# Designing a minibinder for a diatom fibronectin type-III protein

The target is a fibronectin type-III domain-containing protein from Eucampia antarctica.

Target sequence: MTTPSQPKPTLVEATETVISVDFSPEASVQKYELKWKDYAAQSWDSKQVEFTTSDGKINVEVTNLNPGTTYCLKLVAEGKEEGPELIVDTETIGCTPKQKTCCTVQ

Starting binder sequence: GPYLKKLYNKILAKKLIKAIRILLEIQIFAYENGASKETIVKIADSIRFLESIVSKNDFEEEVYEEIKEMRKEAKKKIYANQ

Folding the sequences together gives this model.
Amino acid sequence: MTTPSQPKPTLVEATETVISVDFSPEASVQKYELKWKDYAAQSWDSKQVEFTTSDGKINVEVTNLNPGTTYCLKLVAEGKEEGPELIVDTETIGCTPKQKTCCTVQ
Amino acid sequence: GPYLKKLYNKILAKKLIKAIRILLEIQIFAYENGASKETIVKIADSIRFLESIVSKNDFEEEVYEEIKEMRKEAKKKIYANQ
Repeated sequence: MTTPSQPKPTLVEATETVISVDFSPEASVQKYELKWKDYAAQSWDSKQVEFTTSDGKINVEVTNLNPGTTYCLKLVAEGKEEGPELIVDTETIGCTPKQKTCCTVQ
Repeated sequence: GPYLKKLYNKILAKKLIKAIRILLEIQIFAYENGASKETIVKIADSIRFLESIVSKNDFEEEVYEEIKEMRKEAKKKIYANQ
């Protein structure tokens, strides 16, 4: 009855090179792994999610990402199937004109 | 001359804003209807391509602010239900 859906990470923030997500861990799960990849990549990167309490939301950051790239992210709970994928675009460096911020005359 | 270039830039900016707005609407529609990852990425690439044209031009500040706001609103719709 209380078999919750596998958690899907929720977007907190995406920059050019960082994606920050959070999720609410299930009380019965002691370990999670966050997996991510460029949508076109052949394999997933991963890292263990550190937490010591079961209350509140857990925030996880993924860094050193490529700007202007679509990433897939998912959580894998220990002993359970992989969760649903979140699809996130990193920001592009070209959104802000660099010459516009200079004092340009003529 | 410099006045002709200013007119050209103004027209180009308006057309780019309109095109980006339409692509963002398509992006929202695709997400809401469960489009494939490939389709979603192609729409995102198209938006990024047009944004790269914007960044290479010397447009008025209001152009960049409008595009940023449009993206912000589209992100709200895309990620609110994820």

All binding outcomes here are computed from predicted structures, and nothing is measured.

## 1. Y31F

If I introduce Y31F, does predicted binding go down? No, it goes up. In binder helix 1, Tyr31 only grazes target Ile87, whereas phenylalanine rests against it. Losing the hydroxyl probably suits this nonpolar neighbour. This candidate becomes the running best.

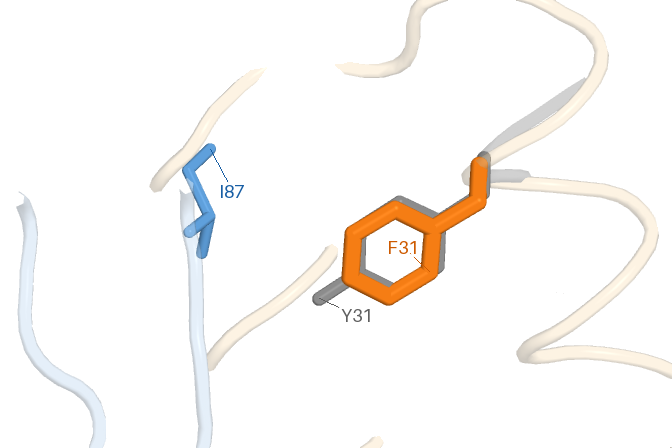
Y31F beside target Ile87, with the old side chain gray, the new one orange and the target blue. Only one of the repeated predictions is pictured each time, with dashes for its possible hydrogen bonds; some don't hold up in repeat predictions, and the text doesn't count them.

## 2. V41T and R71E

Is predicted binding preserved, improved, or reduced following V41T and R71E? Greatly reduced, and no reliable bound arrangement emerges. In the running best, Val41 (helix 2) lies against target Tyr39 and Thr70, and binder Arg71 (helix 3) forms a salt bridge with target Glu91. Added polarity, charge reversal or both could be responsible.

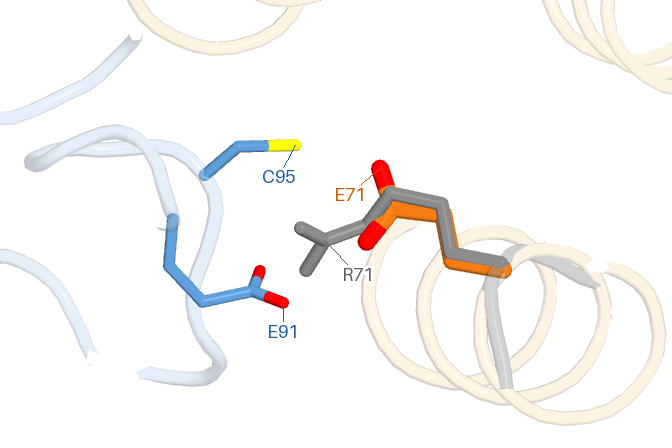
R71E overlaid on the earlier pose, near target Glu91 and Cys95.

## 3. V41S

Is modelled binding gained or reduced with V41S? Sharply reduced. The binder cannot be placed with confidence. Small, polar serine probably fails to cover target Tyr39 and Thr70 as valine does.

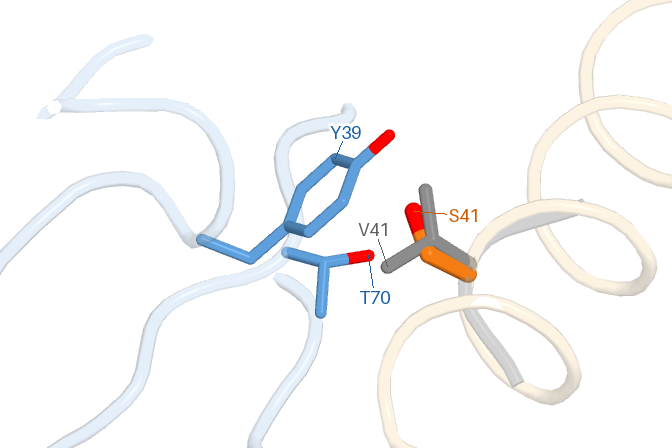
V41S overlaid on the earlier pose, near target Tyr39 and Thr70.

## 4. E61L and Y79F

If I introduce E61L and Y79F, does expected binding go down? Yes, it drops steeply, leaving the pose uncertain. In binder helix 3, Glu61 has no steady partner, but Tyr79 nestles against target Leu11, Leu86 and Val88 and hydrogen-bonds to the target's Ile87 backbone. Phenylalanine lacks the hydroxyl for that bond, a plausible cause, although E61L may contribute.

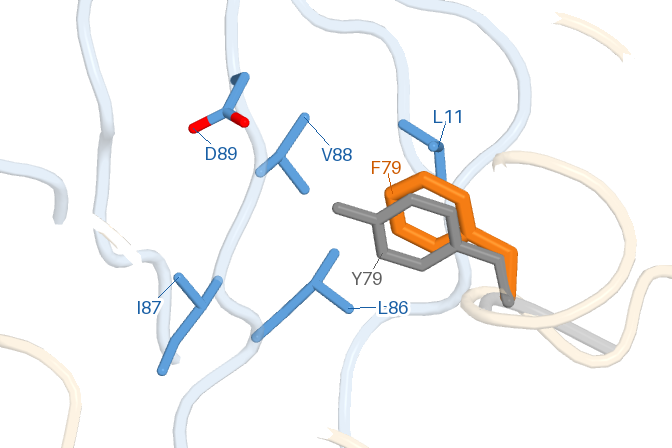
Y79F overlaid on the earlier pose, near target Leu11, Leu86, Ile87 and Val88.

## 5. Q27K and S55D

Is computed binding preserved, improved, or reduced following Q27K and S55D? Greatly improved. Both original residues only brush the target. Now Lys27 in binder helix 1 forms a salt bridge with target Asp89, while Asp55 in helix 2 meets the target's Gly94 and Cys95 and hydrogen-bonds to the latter's backbone. Charge pairing and a firmer hold on this loop may both help. Both edits join Y31F in the running best.

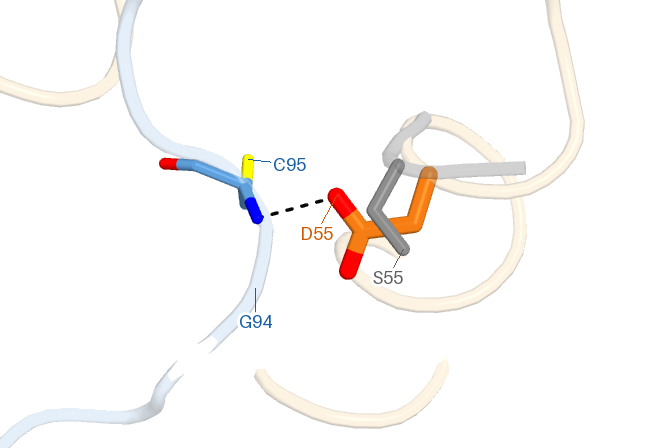
S55D beside target Gly94 and Cys95.

## 6. A44H and R48I

Is predicted binding gained or reduced with A44H and R48I? Heavily reduced, with no dependable pose. Arg48 in binder helix 2 pairs with target Asp89 and hydrogen-bonds to target Thr70 and the Gly68 backbone. Isoleucine can make none of these bonds. Histidine may also crowd the space around binder Ala44, so neither edit can be singled out.

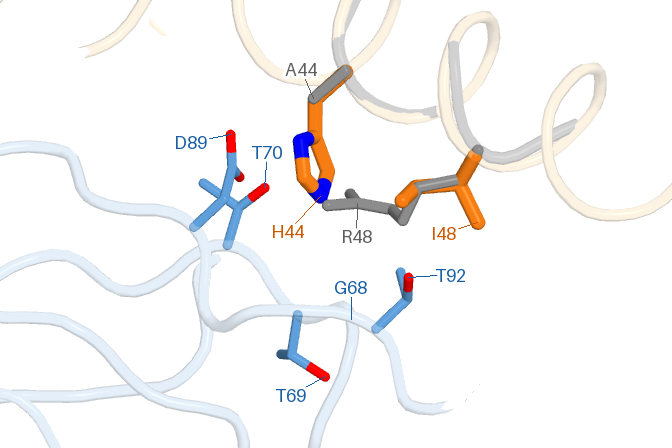
R48I and A44H overlaid on the earlier pose, near target Gly68, Thr70 and Asp89.

## 7. D55L and K68I

If I introduce D55L and K68I, does modelled binding go down? No, it holds about steady. Binder position 55 trades target Gly94 and Cys95 for Ile93, while position 68 in helix 3 trades target Pro97 for Cys95 and Thr96. Binder Glu51 gains a hydrogen bond to target Thr92. New loop contacts seem to offset lost ones, and neither edit is kept.

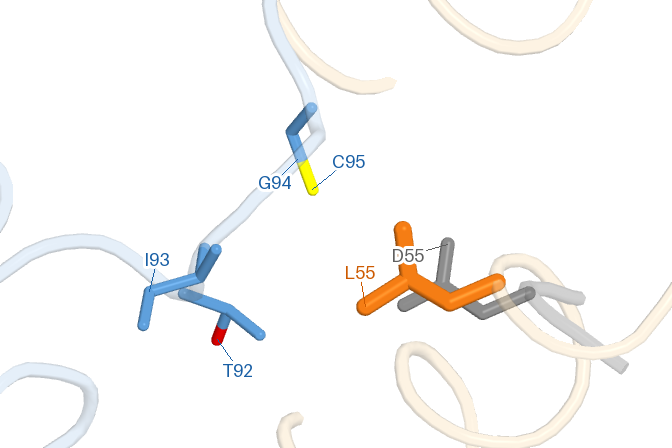
D55L beside target Thr92, Ile93, Gly94 and Cys95.

## 8. R71L

Is expected binding preserved, improved, or reduced following R71L? Strongly reduced. In the running best, Arg71 links target Glu91, through a salt bridge, with the target's Cys95 backbone, through a hydrogen bond. Leucine finds no lasting contact and the binder shifts, suggesting that arginine helps fix its position.

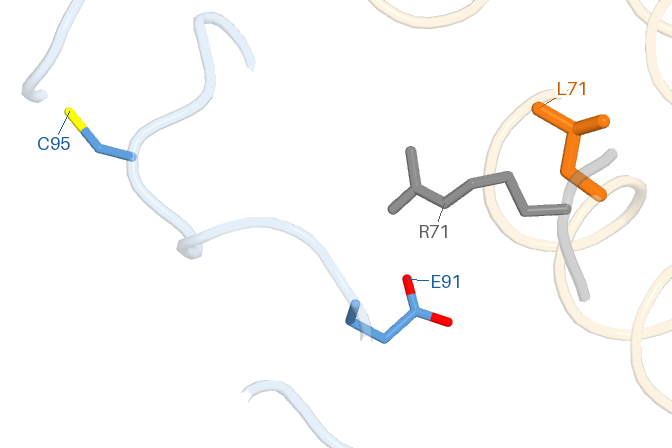
R71L near target Glu91 and Cys95.

## 9. K27Y

Is computed binding gained or reduced with K27Y? Reduced by a wide margin. Tyrosine still reaches target Asp89, but a hydrogen bond replaces the salt bridge. Binder Glu51, Val54 and Tyr64 also lose touch with target Cys95. A bulky neutral donor appears a poor substitute for lysine's charge.

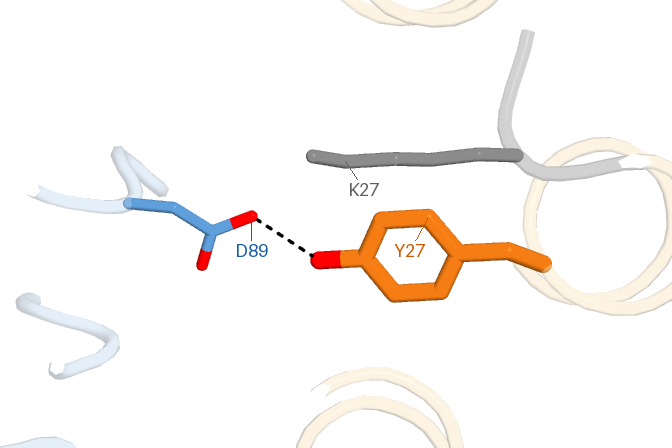
K27Y beside target Asp89.

## 10. D58E

If I introduce D58E, does predicted binding go down? No, it stays roughly level. Asp58, in a binder loop, only skims target Thr104, Val105 and Gln106, and glutamate has no steady partner. There seems little to lose here, and the edit is not kept.

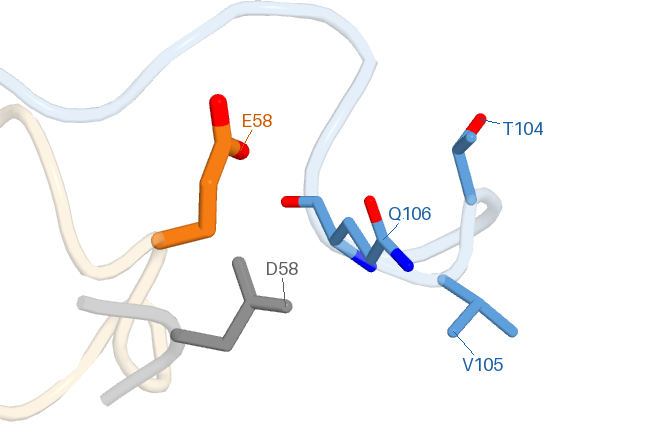
D58E near target Thr104, Val105 and Gln106.

## 11. R71E

Is modelled binding preserved, improved, or reduced following R71E alone? Greatly reduced. Glutamate loses arginine's bonds to target Glu91 and Cys95. Repulsion from that target glutamate may add to the cost, but neutral leucine also fares badly, so the missing bonds are the likelier common cause.

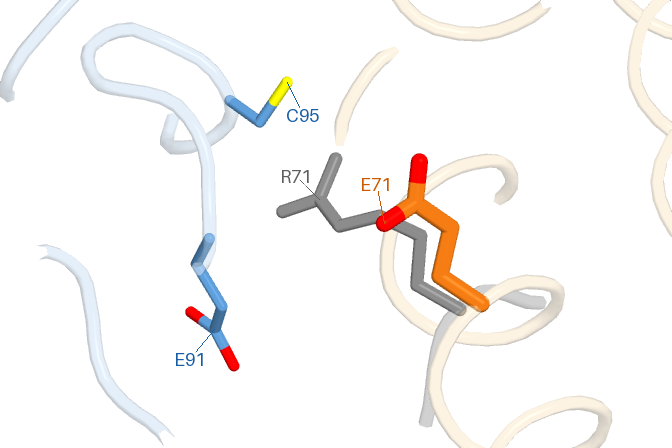
R71E near target Glu91 and Cys95.

## 12. K37V and Y79W

Is expected binding gained or reduced with K37V and Y79W? Sharply reduced. Valine in binder helix 2 keeps touching target Tyr39 and Ile87 but forfeits lysine's salt bridge to target Glu85. Tryptophan lies along target Leu11 to Ala14, giving up tyrosine's backbone bond and its contacts with target Leu86 and Val88. The binder shifts, and either edit could be the cause.

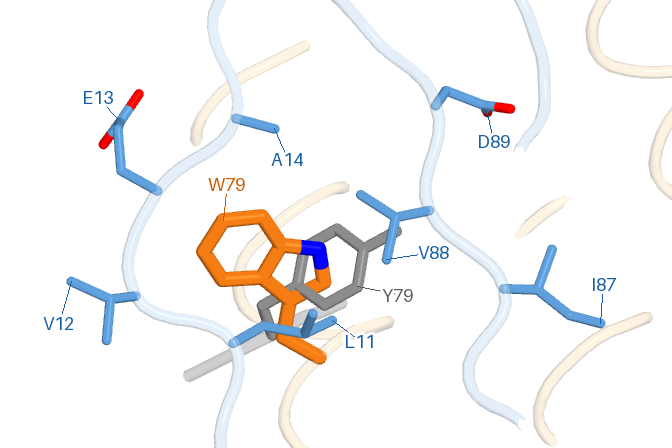
Y79W near target Leu11 to Ala14 and Ile87 to Asp89.

## 13. E51I and I67V

If I introduce E51I and I67V, does computed binding go down? Yes, it drops. Binder Glu51 (helix 2) and Ile67 (helix 3) both rest on target Cys95, and neither replacement holds a steady contact. Binder Val54 loses that cysteine too. The pair of edits probably loosens the fit around the target loop.

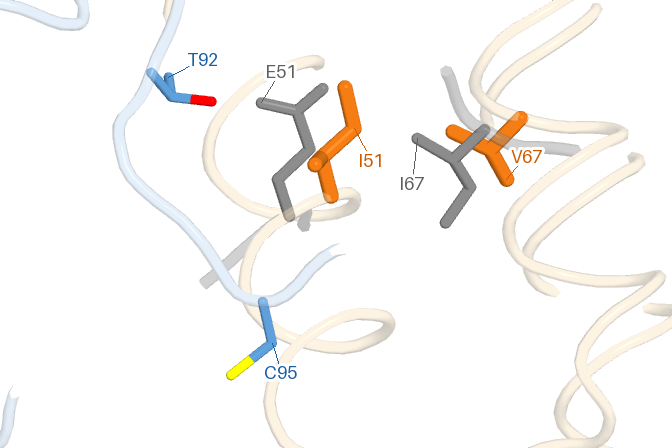
E51I and I67V near target Thr92 and Cys95.

## 14. K27L and D55S

Is predicted binding preserved, improved, or reduced following K27L and D55S? Heavily reduced, with no trustworthy pose. Leucine cannot pair with target Asp89, and serine at binder position 55 previously only brushed the loop. Since candidate 7 tolerates losing Asp55 alongside another edit, the missing lysine is the stronger suspect, though unproven.

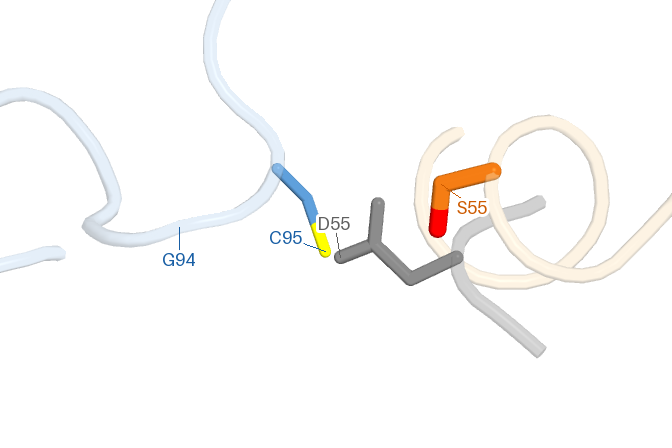
D55S near target Gly94 and Cys95.

## 15. Y79V

Is modelled binding gained or reduced with Y79V? Steeply reduced, and the binder's placement becomes uncertain. Valine is probably too short to span target Leu11, Leu86 and Val88, and its side chain cannot hydrogen-bond to the target's Ile87 backbone. This lone edit isolates the importance of binder Tyr79.

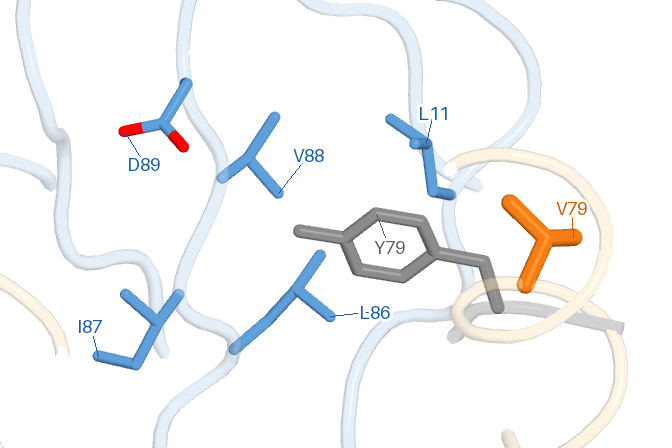
Y79V overlaid on the earlier pose, near target Leu11, Leu86, Ile87 and Val88.

## 16. R48K and K75Q

If I introduce R48K and K75Q, does expected binding go down? Yes, it falls a long way, and no convincing pose remains. Lysine keeps binder Arg48's charge but lacks the branched head that engages target Gly68, Thr70 and Asp89 together. In binder helix 3, glutamine removes Lys75's salt bridge to target Glu91. Either loss may matter.

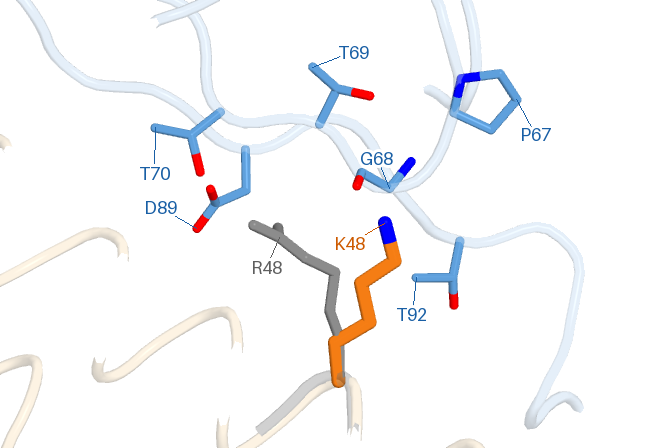
R48K overlaid on the earlier pose, near target Gly68, Thr70 and Asp89.

## 17. V41F and K72E

Is computed binding preserved, improved, or reduced following V41F and K72E? Improved. Phenylalanine meets target Tyr39 and Thr70 just as valine does, perhaps covering them more fully. In binder helix 3, Lys72 has no steady partner, and glutamate puts a like charge near target Glu91, normally a drawback. The contacts do not settle which edit helps. Both enter the running best.

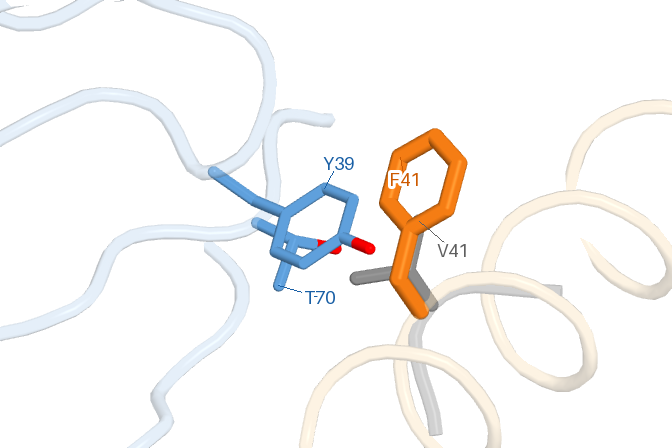
V41F beside target Tyr39 and Thr70.

## 18. A44H and E65W

Is predicted binding gained or reduced with A44H and E65W? Greatly reduced. Both replace marginal contacts with closer ones: histidine hydrogen-bonds to target Asp89, and tryptophan in helix 3 leans on target Pro97. However, binder Arg48 loses its bonds to target Thr70 and Asp89, and binder Phe41 leaves that threonine. Histidine may displace more valuable interactions, although it is not tested alone.

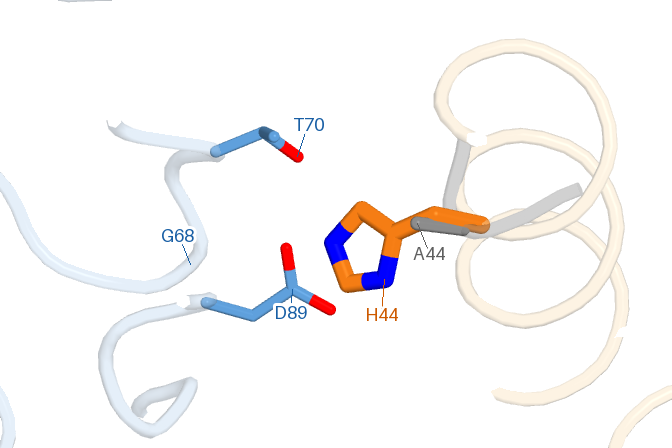
A44H near target Gly68, Thr70 and Asp89.

## 19. K42E and N57F

If I introduce K42E and N57F, does modelled binding go down? No, it is about unchanged. Position 42 in binder helix 2 has no steady contact with either charge. At binder loop position 57, previously unengaged, phenylalanine merely grazes target Lys98. Both sites seem peripheral, and neither edit is kept.

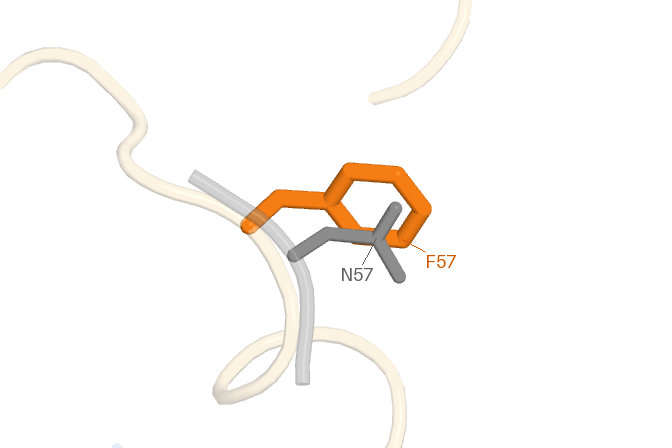
N57F, with no target residue close enough to be drawn.

## What this target wants

The best design overall is candidate 17, which carries Q27K, Y31F, V41F, S55D and K72E. It has a confidently modelled interface and is predicted to bind far better than the start.

Final binder sequence: GPYLKKLYNKILAKKLIKAIRILLEIKIFAFENGASKETIFKIADSIRFLESIVDKNDFEEEVYEEIKEMREEAKKKIYANQ

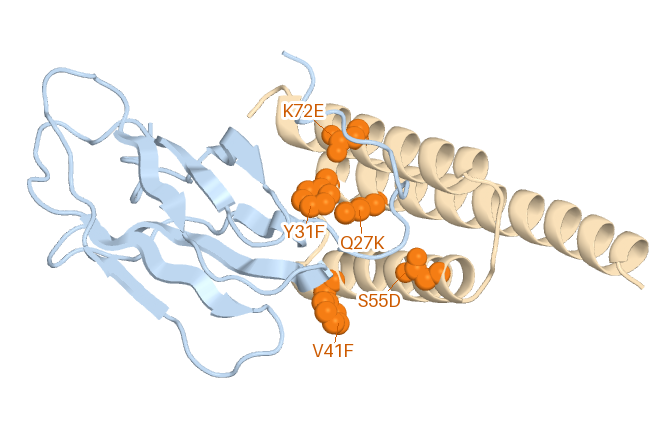
The final complex, with the target pale blue, the binder pale orange and side chains that differ from the start as orange spheres.

The predictions favor positive side chains facing the target's acidic residues: binder Lys27 and Arg48 at target Asp89, binder Arg71 and Lys75 at target Glu91, and binder Lys37 at target Glu85. Single edits support positions 27 and 71, while the others rest on paired edits. Both arginines also bond to the target backbone, so their shape probably matters alongside their charge.

They also favor nonpolar cover, with binder Phe31 on target Ile87 and valine or phenylalanine at binder position 41 against target Tyr39 and Thr70. Binder position 79 does best with tyrosine, whose ring covers a hydrophobic patch while its hydroxyl can reach the backbone. Binder Glu51, Val54, Asp55, Tyr64 and Ile67 surround target Cys95, though another set of loop contacts can serve about as well.

The predictions argue against removing the charge at binder positions 27 and 71, placing a small polar residue at 41, replacing Tyr79, and probably crowding Arg48 from position 44. The edits tried at peripheral positions 42, 57 and 58 change little, and a new contact is unlikely to help if it costs an established anchor.